# A minibinder along the strands and helices of a TonB domain

Let us begin with an arginine. It sat on a strand of our target, a TonB C-terminal domain-containing protein from Flavobacteriaceae, offering both a long, charged side chain and a backbone available for hydrogen bonding.

Here is the target: MYRIIFLFSIVLLTSCNYFEQKKVYSEDLVEEELKSISFNDVDDFPSFENCDDISNKADRKRCFETTLISHVNTYLTEQTIIVSKDLTDTVSITFEVAKTGDIEIVEVDMNSESRLQIDALDSLIHHSIKTLPKIYPAIKRGQAVKTRFKLPIVIDIKT

And here is the starting minibinder, 93 residues long: QKITFSFPMLEFFQGGGDFSDEELGEILKELFKNLDDDQLERLIKRVERELAAVEDDDDLDEEQRRFYRRYYRRVLRFIRRHLRRVRRRKRRQ

Computed backbone of the complex, before any changes:
């Protein structure tokens, strides 16, 4: 008798919780899902084909970063840049990878002295990505999605 | 002349993973399909509070704030359009 009463009490408690969850289910769960959709961590970051063999998410992200950086660095170091005086700046490039994998530069932020001293730098930065290998876009909730990221470049020129 | 390039790590935006208007619309259509007009009205008020909270969130930088502002405005536009459709159907029945 005592164990039967205890089991009925457990059932009653779980029934109450089920009813409460069901009562607030619709718009509360929808609001939480809207927040989940807005949360911006991707399941997979953008990637190059040379990163396909890497299974760890953080290591694949690092592979994308280093591959992109190496490409831009190689391109810029091959260019002739002439300035009239010493120059130090951090140039910030905002990239956007479309869901198709196409990459674009959205913004190049550099101080006005750098722009005056290195007329072609903006153009060189834009050209640096034209020879990139194919980019596979980020994946979120099973869909290819647009991503945006910033690449800082510290430029130091000594005459 | 000596030129040095140094590359600190990339900074992915917290607002990364942006859906197109078409993709977001398909997701939202599925998400709202079983909500009635009263539930949609309550949801609108909740999303309006979230949009207002974006402006007061000190943890967001300017890019993140712009992303969430745009996101919640897109969601509100869709809910309001969907609510009008639901009410139109209800009047016909």
């Amino acid at each position: 008798m005592y164990r039967i009463i205890f089991l009925f009490s457990i059932v009653l408690l779980t029934s109450c919780n089920y009813f409460e969850q069901k009562k607030v289910y619709s718009e509360d769960l929808v609001e939480e899902e809207l927040k989940s959709i807005s949360f911006n961590d991707v399941d997979d970051f953008p990637s190059f084909e040379n990163c396909d063999d890497i299974s760890n998410k953080a290591d694949r992200k690092r592979c994308f970063e280093t591959t992109l950086i190496s490409h831009v660095n190689t391109y810029l170091t091959e260019q002739t840049i002439i300035v009239s005086k010493d120059l130090t700046d951090t140039v910030s490039i905002t990239f956007e990878v479309a869901k198709t994998g196409d990459i674009e530069i959205v913004e190049v932020d550099m101080n006005s002295e750098s722009r005056l001293q290195i007329d072609a730098l903006d153009s060189l930065i834009h050209h640096s990505i034209k020879t990139l290998p194919k980019i596979y876009p980020a994946i979120k909730r099973g869909q290819a999605v647009k991503t945006r990221f910033k690449l800082p470049i510290v430029i130091d020129i000594k005459t | 002349q000596k030129i040095t390039f140094s590359f600190p790590m990339l900074e992915f935006f917290q607002g990364g993973g942006d859906f197109s208007d078409e993709e977001l619309g398909e997701i939202l259509k599925e998400l709202f399909k079983n909500l009635d007009d009263d539930q949609l009205e309550r949801l609108i008020k909740r999303v309006e509070r979230e949009l207002a909270a974006v402006e007061d969130d000190d943890d967001l930088d300017e890019e993140q704030r712009r992303f969430y502002r745009r996101y919640y405005r897109r969601v509100l536009r869709f809910i309001r359009r969907h609510l009008r459709r639901v009410r139109r159907r209800k009047r016909r029945q």

That arginine was R148. The binder laid two short strands along the target's backbone from there to K158, while its three helices gathered around the target helix spanning S26 to S38. All the structures and binding outcomes here were computed, and none was measured. Each mutant was compared with the template, meaning the best design up to that point.

## The second strand and its surroundings

With G15I+D18V, predicted affinity fell. Isoleucine on the binder's second strand only grazed the target. In the following loop, valine kept the backbone bond to target K146 but gave up aspartate's salt bridge to it. The lost charge may explain the drop, though the edits were not separated.

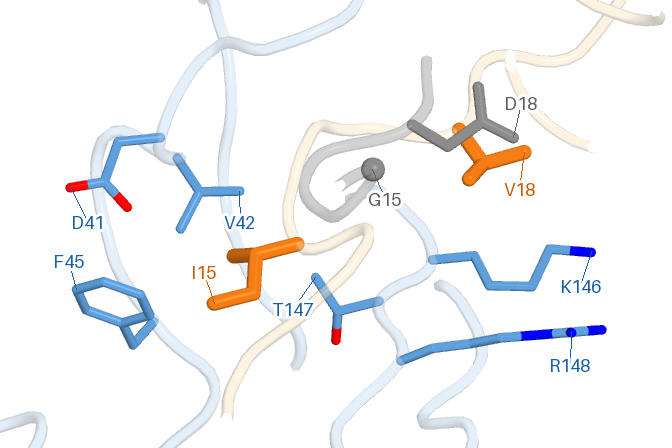
G15I+D18V near target K146 and R148, with the old binder laid onto the new pose, old side chains in gray, new ones in orange and target residues in blue. In every panel, a dashed line is a polar contact in that particular model; the description keeps to bonds found in a majority of the models.

With F13S, predicted affinity rose sharply. On the second strand, phenylalanine had lain against target T94, R148, F149 and K150. Serine surrendered that packing but kept the backbone pairing with R148, added a hydroxyl bond to R148's backbone, and bonded to target N40 through its own main chain. A small polar side chain apparently suited this exposed backbone better than a ring. This mutant became the template.

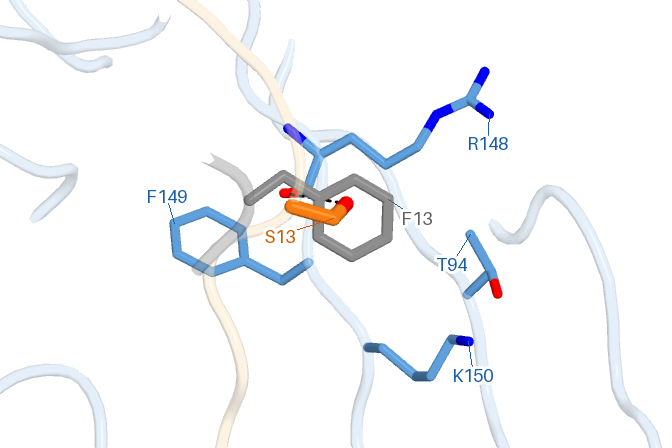
F13S beside target T94, R148, F149 and K150.

F19Y, in the loop after that strand, lowered predicted affinity. Phenylalanine had touched target I37, K140 and V145, whereas tyrosine retained only I37. Perhaps the extra hydroxyl was hard to accommodate there.

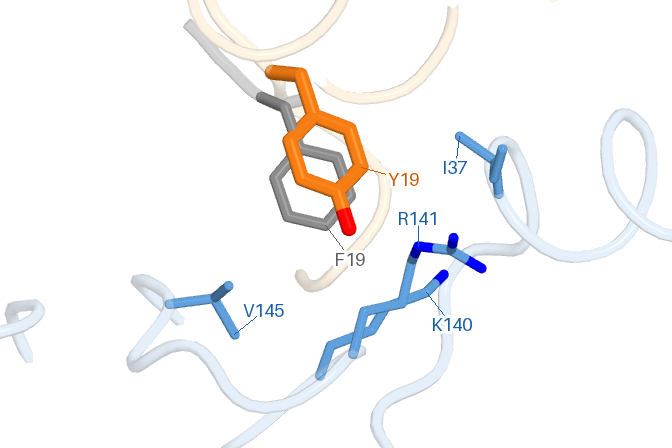
F19Y among target I37, K140, R141 and V145.

Back on the strand, Q14L made predicted affinity fall. Leucine settled against target N40 and D41, but this position's backbone pairing with target R148 disappeared, as did the hydroxyl bond from binder S13. The new packing seems to have been poor compensation.

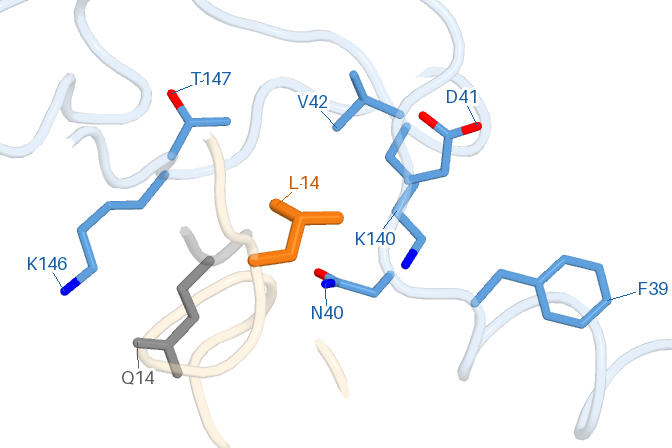
Q14L near target N40, D41 and K140.

E23Y, on the binder's first helix, brought predicted affinity down. Tyrosine stayed against target Q143 and bonded to the backbone of R141, but glutamate's salt bridge to target K99 was gone. That charge pair was probably worth more.

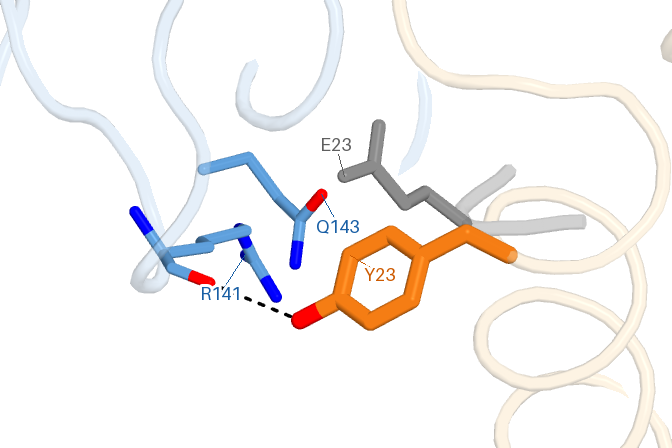
E23Y beside target R141 and Q143, with the old binder laid onto the new pose.

For Q14L+D18V, predicted affinity fell steeply. Leucine again lost the backbone pairing with target R148. Binder D18 had no lasting contact in this template, and valine gained one with target V145. Since Q14L alone cost less, D18V presumably added to the damage, although its contacts did not show why.

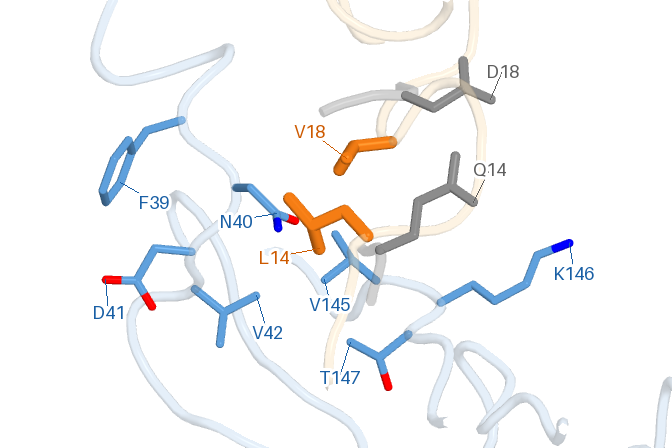
Q14L+D18V near target N40, D41, V145 and K146.

S6R+Q14L produced a large fall in predicted affinity. Arginine, on the first strand, preserved the backbone bond to target V154 and also leaned against that residue, while leucine again disrupted bonding to target R148. Comparison with Q14L alone suggested a further penalty from S6R, with no clear structural cause.

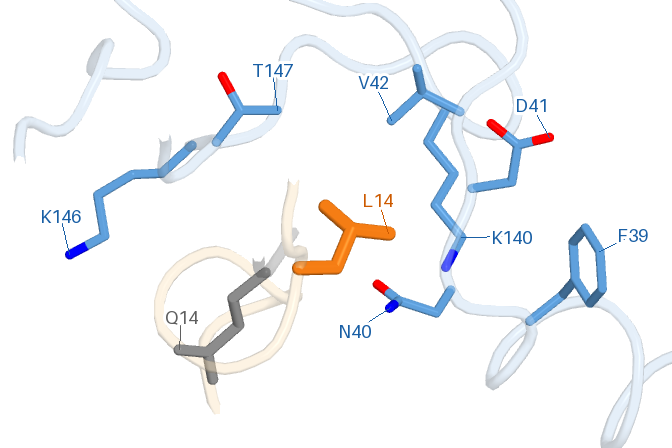
The Q14L edit of S6R+Q14L, near target N40, D41 and K140.

Q14H lowered predicted affinity. Unlike leucine, histidine maintained the backbone pairing with target R148, and it rested against that arginine too. Yet binder S13 lost its hydroxyl bond. Both replacements for glutamine thus disturbed hydrogen bonding around R148, which may be their shared weakness.

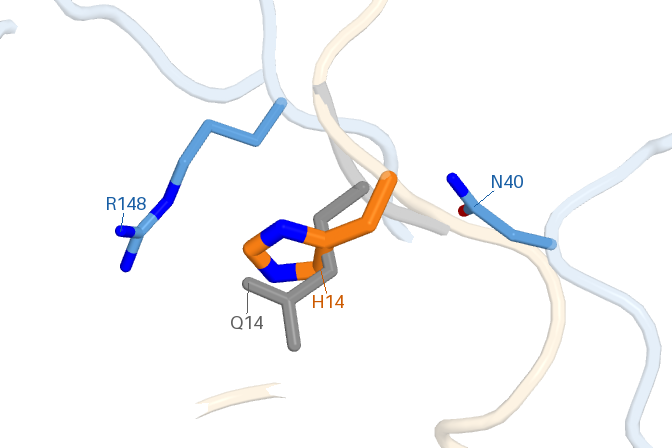
Q14H beside target N40 and R148.

## The helical face and the paired strands

With N34G+Y72W, predicted affinity rose. Binder position 34, in a loop, made no persistent target contact before or after. On the third helix, tyrosine had merely brushed target K35, whereas tryptophan lay against both L34 and K35 of the target. A broader ring covering their hydrocarbon portions is a plausible explanation, but neither edit was tested alone. Both joined F13S in the template.

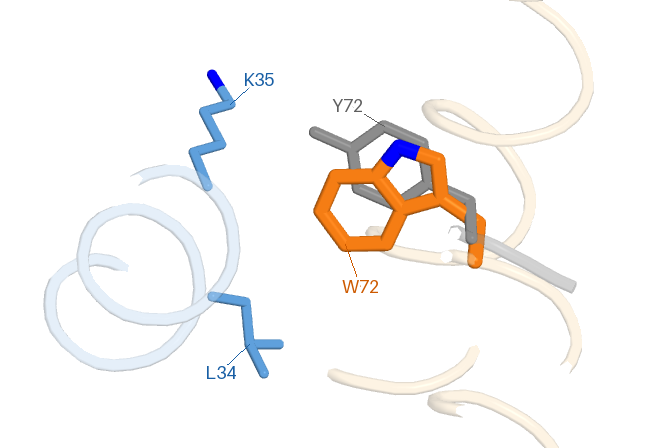
The Y72W edit beside target L34 and K35.

F5Y, on the first strand, left predicted affinity essentially unchanged. Either ring nestled against target L76 and I155, so the hydroxyl seemed tolerated without adding much. The template kept phenylalanine.

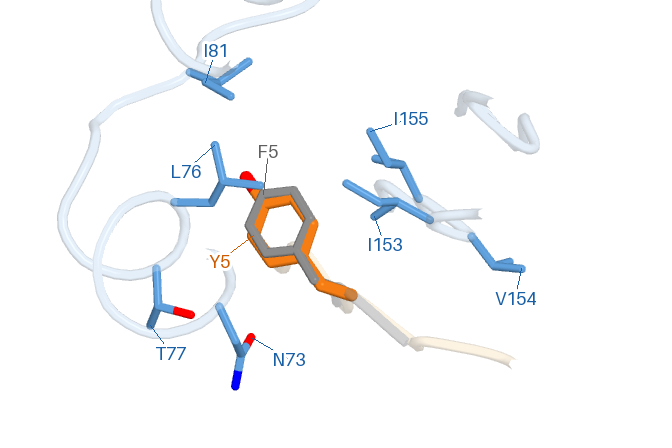
F5Y among target L76, T77, I153 and I155.

For S13V+Y71F, predicted affinity dropped. Valine contacted target R148, F149 and K150 but lacked serine's hydroxyl bond. On the third helix, phenylalanine still touched target I37 and S38 but lost tyrosine's packing against target L34 and its bond to that residue's backbone. Either missing hydroxyl could have mattered.

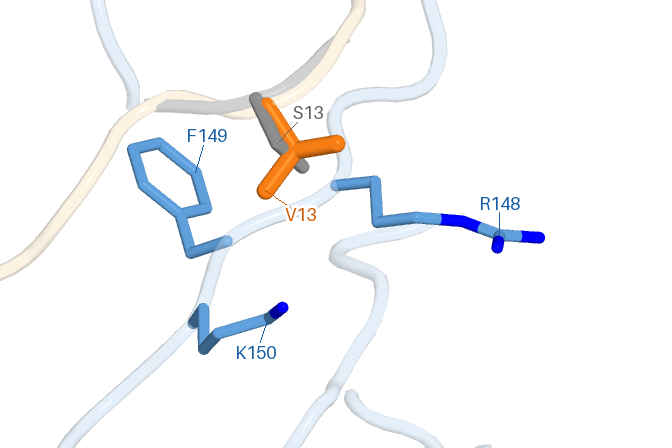
The S13V edit beside target R148, F149 and K150.

F12V+L35V sent predicted affinity down. On the second strand, valine held on to target F45 and F149 but no longer reached D41 or T147. Binder loop position 35 only skimmed the target with either side chain. The lost ring was the likelier cause, though this pair could not prove it.

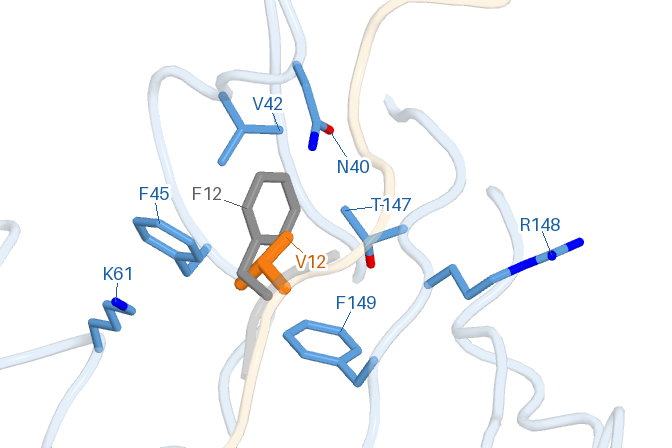
The F12V edit near target F45, T147 and F149.

With Y71L, predicted affinity fell a long way. Tyrosine had covered target L34, I37 and S38 while bonding to the backbone of L34. Leucine sustained none of this, and binder I27 also lost touch with target I37. We can infer that tyrosine helped seat the binder's helices.

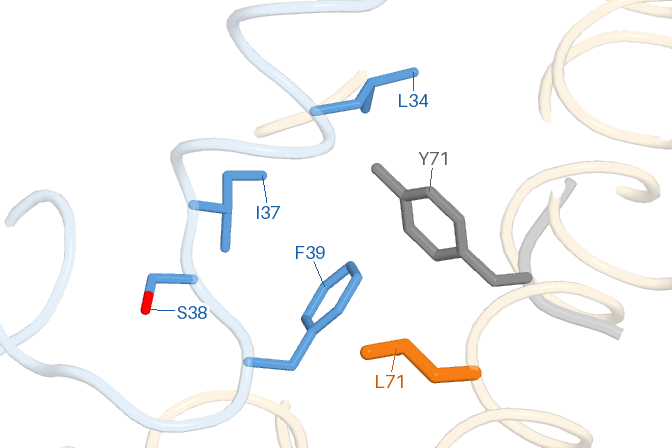
Y71L facing target L34, I37, S38 and F39.

P8A+Y71W reduced predicted affinity. In the loop between the binder's strands, alanine gained a backbone bond to target P152, which proline has no amide hydrogen to donate, but lost contact with target V154. Tryptophan covered the same residues as tyrosine without bonding to target L34. Every replacement at 71 lacked that bond, suggesting it mattered, although P8A may have contributed here.

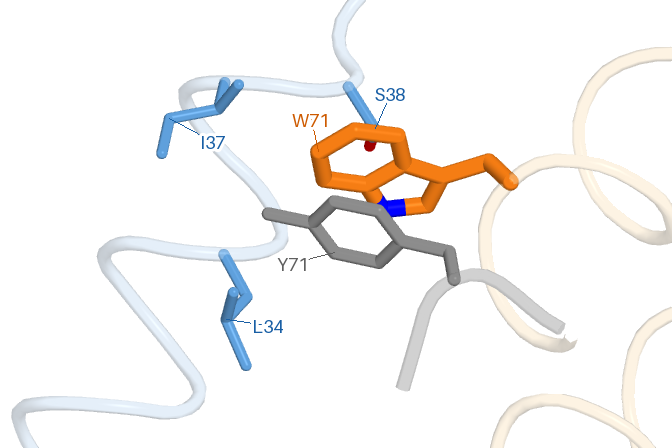
The Y71W edit facing target L34, I37 and S38.

F12Y led to a fall in predicted affinity. Tyrosine retained most of the ring's packing and bonded to the backbone of target N40. Next door, however, binder S13 lost its bond to N40 and its hydroxyl bond to target R148, and binder Q14 came unpaired from R148. The new bond apparently came at its neighbours' expense.

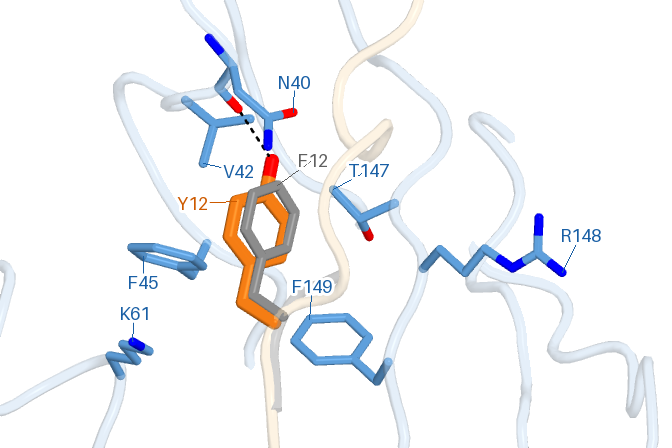
F12Y among target N40, F45, R148 and F149.

With T4Y, predicted affinity stayed about level. This first-strand position paired with target D156 through its backbone before and after, which probably made the side chain less important. The edit was not kept.

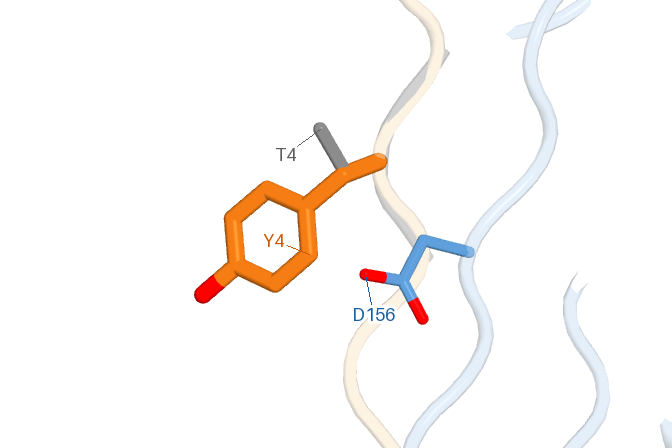
T4Y beside target D156.

## The interface as a whole

The best design was F13S+N34G+Y72W, with a confidently modelled interface and predicted affinity far above that of the start.

Its sequence was: QKITFSFPMLEFSQGGGDFSDEELGEILKELFKGLDDDQLERLIKRVERELAAVEDDDDLDEEQRRFYRRYWRRVLRFIRRHLRRVRRRKRRQ

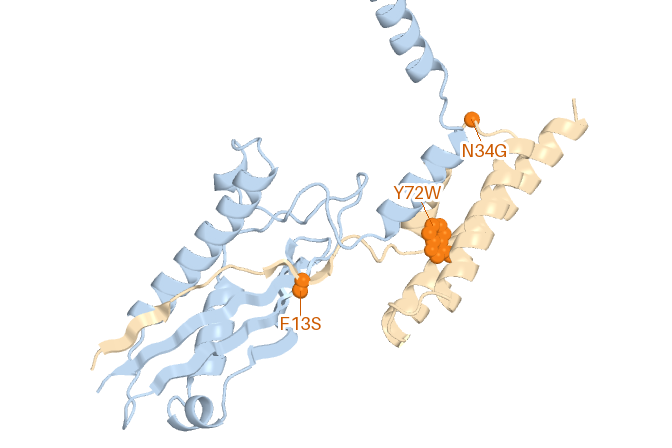
The whole final complex, with the target in pale blue, the binder in pale orange and side chains changed by F13S+N34G+Y72W as orange spheres.

So what did this target want? The predictions favored backbone pairing along target R148 to K158, supported by hydrophobic side chains at binder I3, F5, F7, L10 and F12. Binder positions 4 and 5 tolerated tyrosine, while 12 and 19 did better with phenylalanine. Beside target R148, the preference was for a small, polar serine at 13 and glutamine at 14.

On the helical face, the predictions favored tyrosine at binder 71, offering both a ring and a hydroxyl to target L34, and tryptophan at 72, tested only alongside glycine at 34. Binder L31, F32 and L43 supplied further hydrophobic contact, and binder R42 and R46 met the target's acidic residues, though none of these was varied. Glutamate at binder 23, opposite target K99, was preferred to tyrosine.

What the predictions discouraged was giving up that salt bridge, shrinking the ring at 71 and probably the one at 12, or gaining packing at the cost of the hydrogen bonds around the arginine where we began.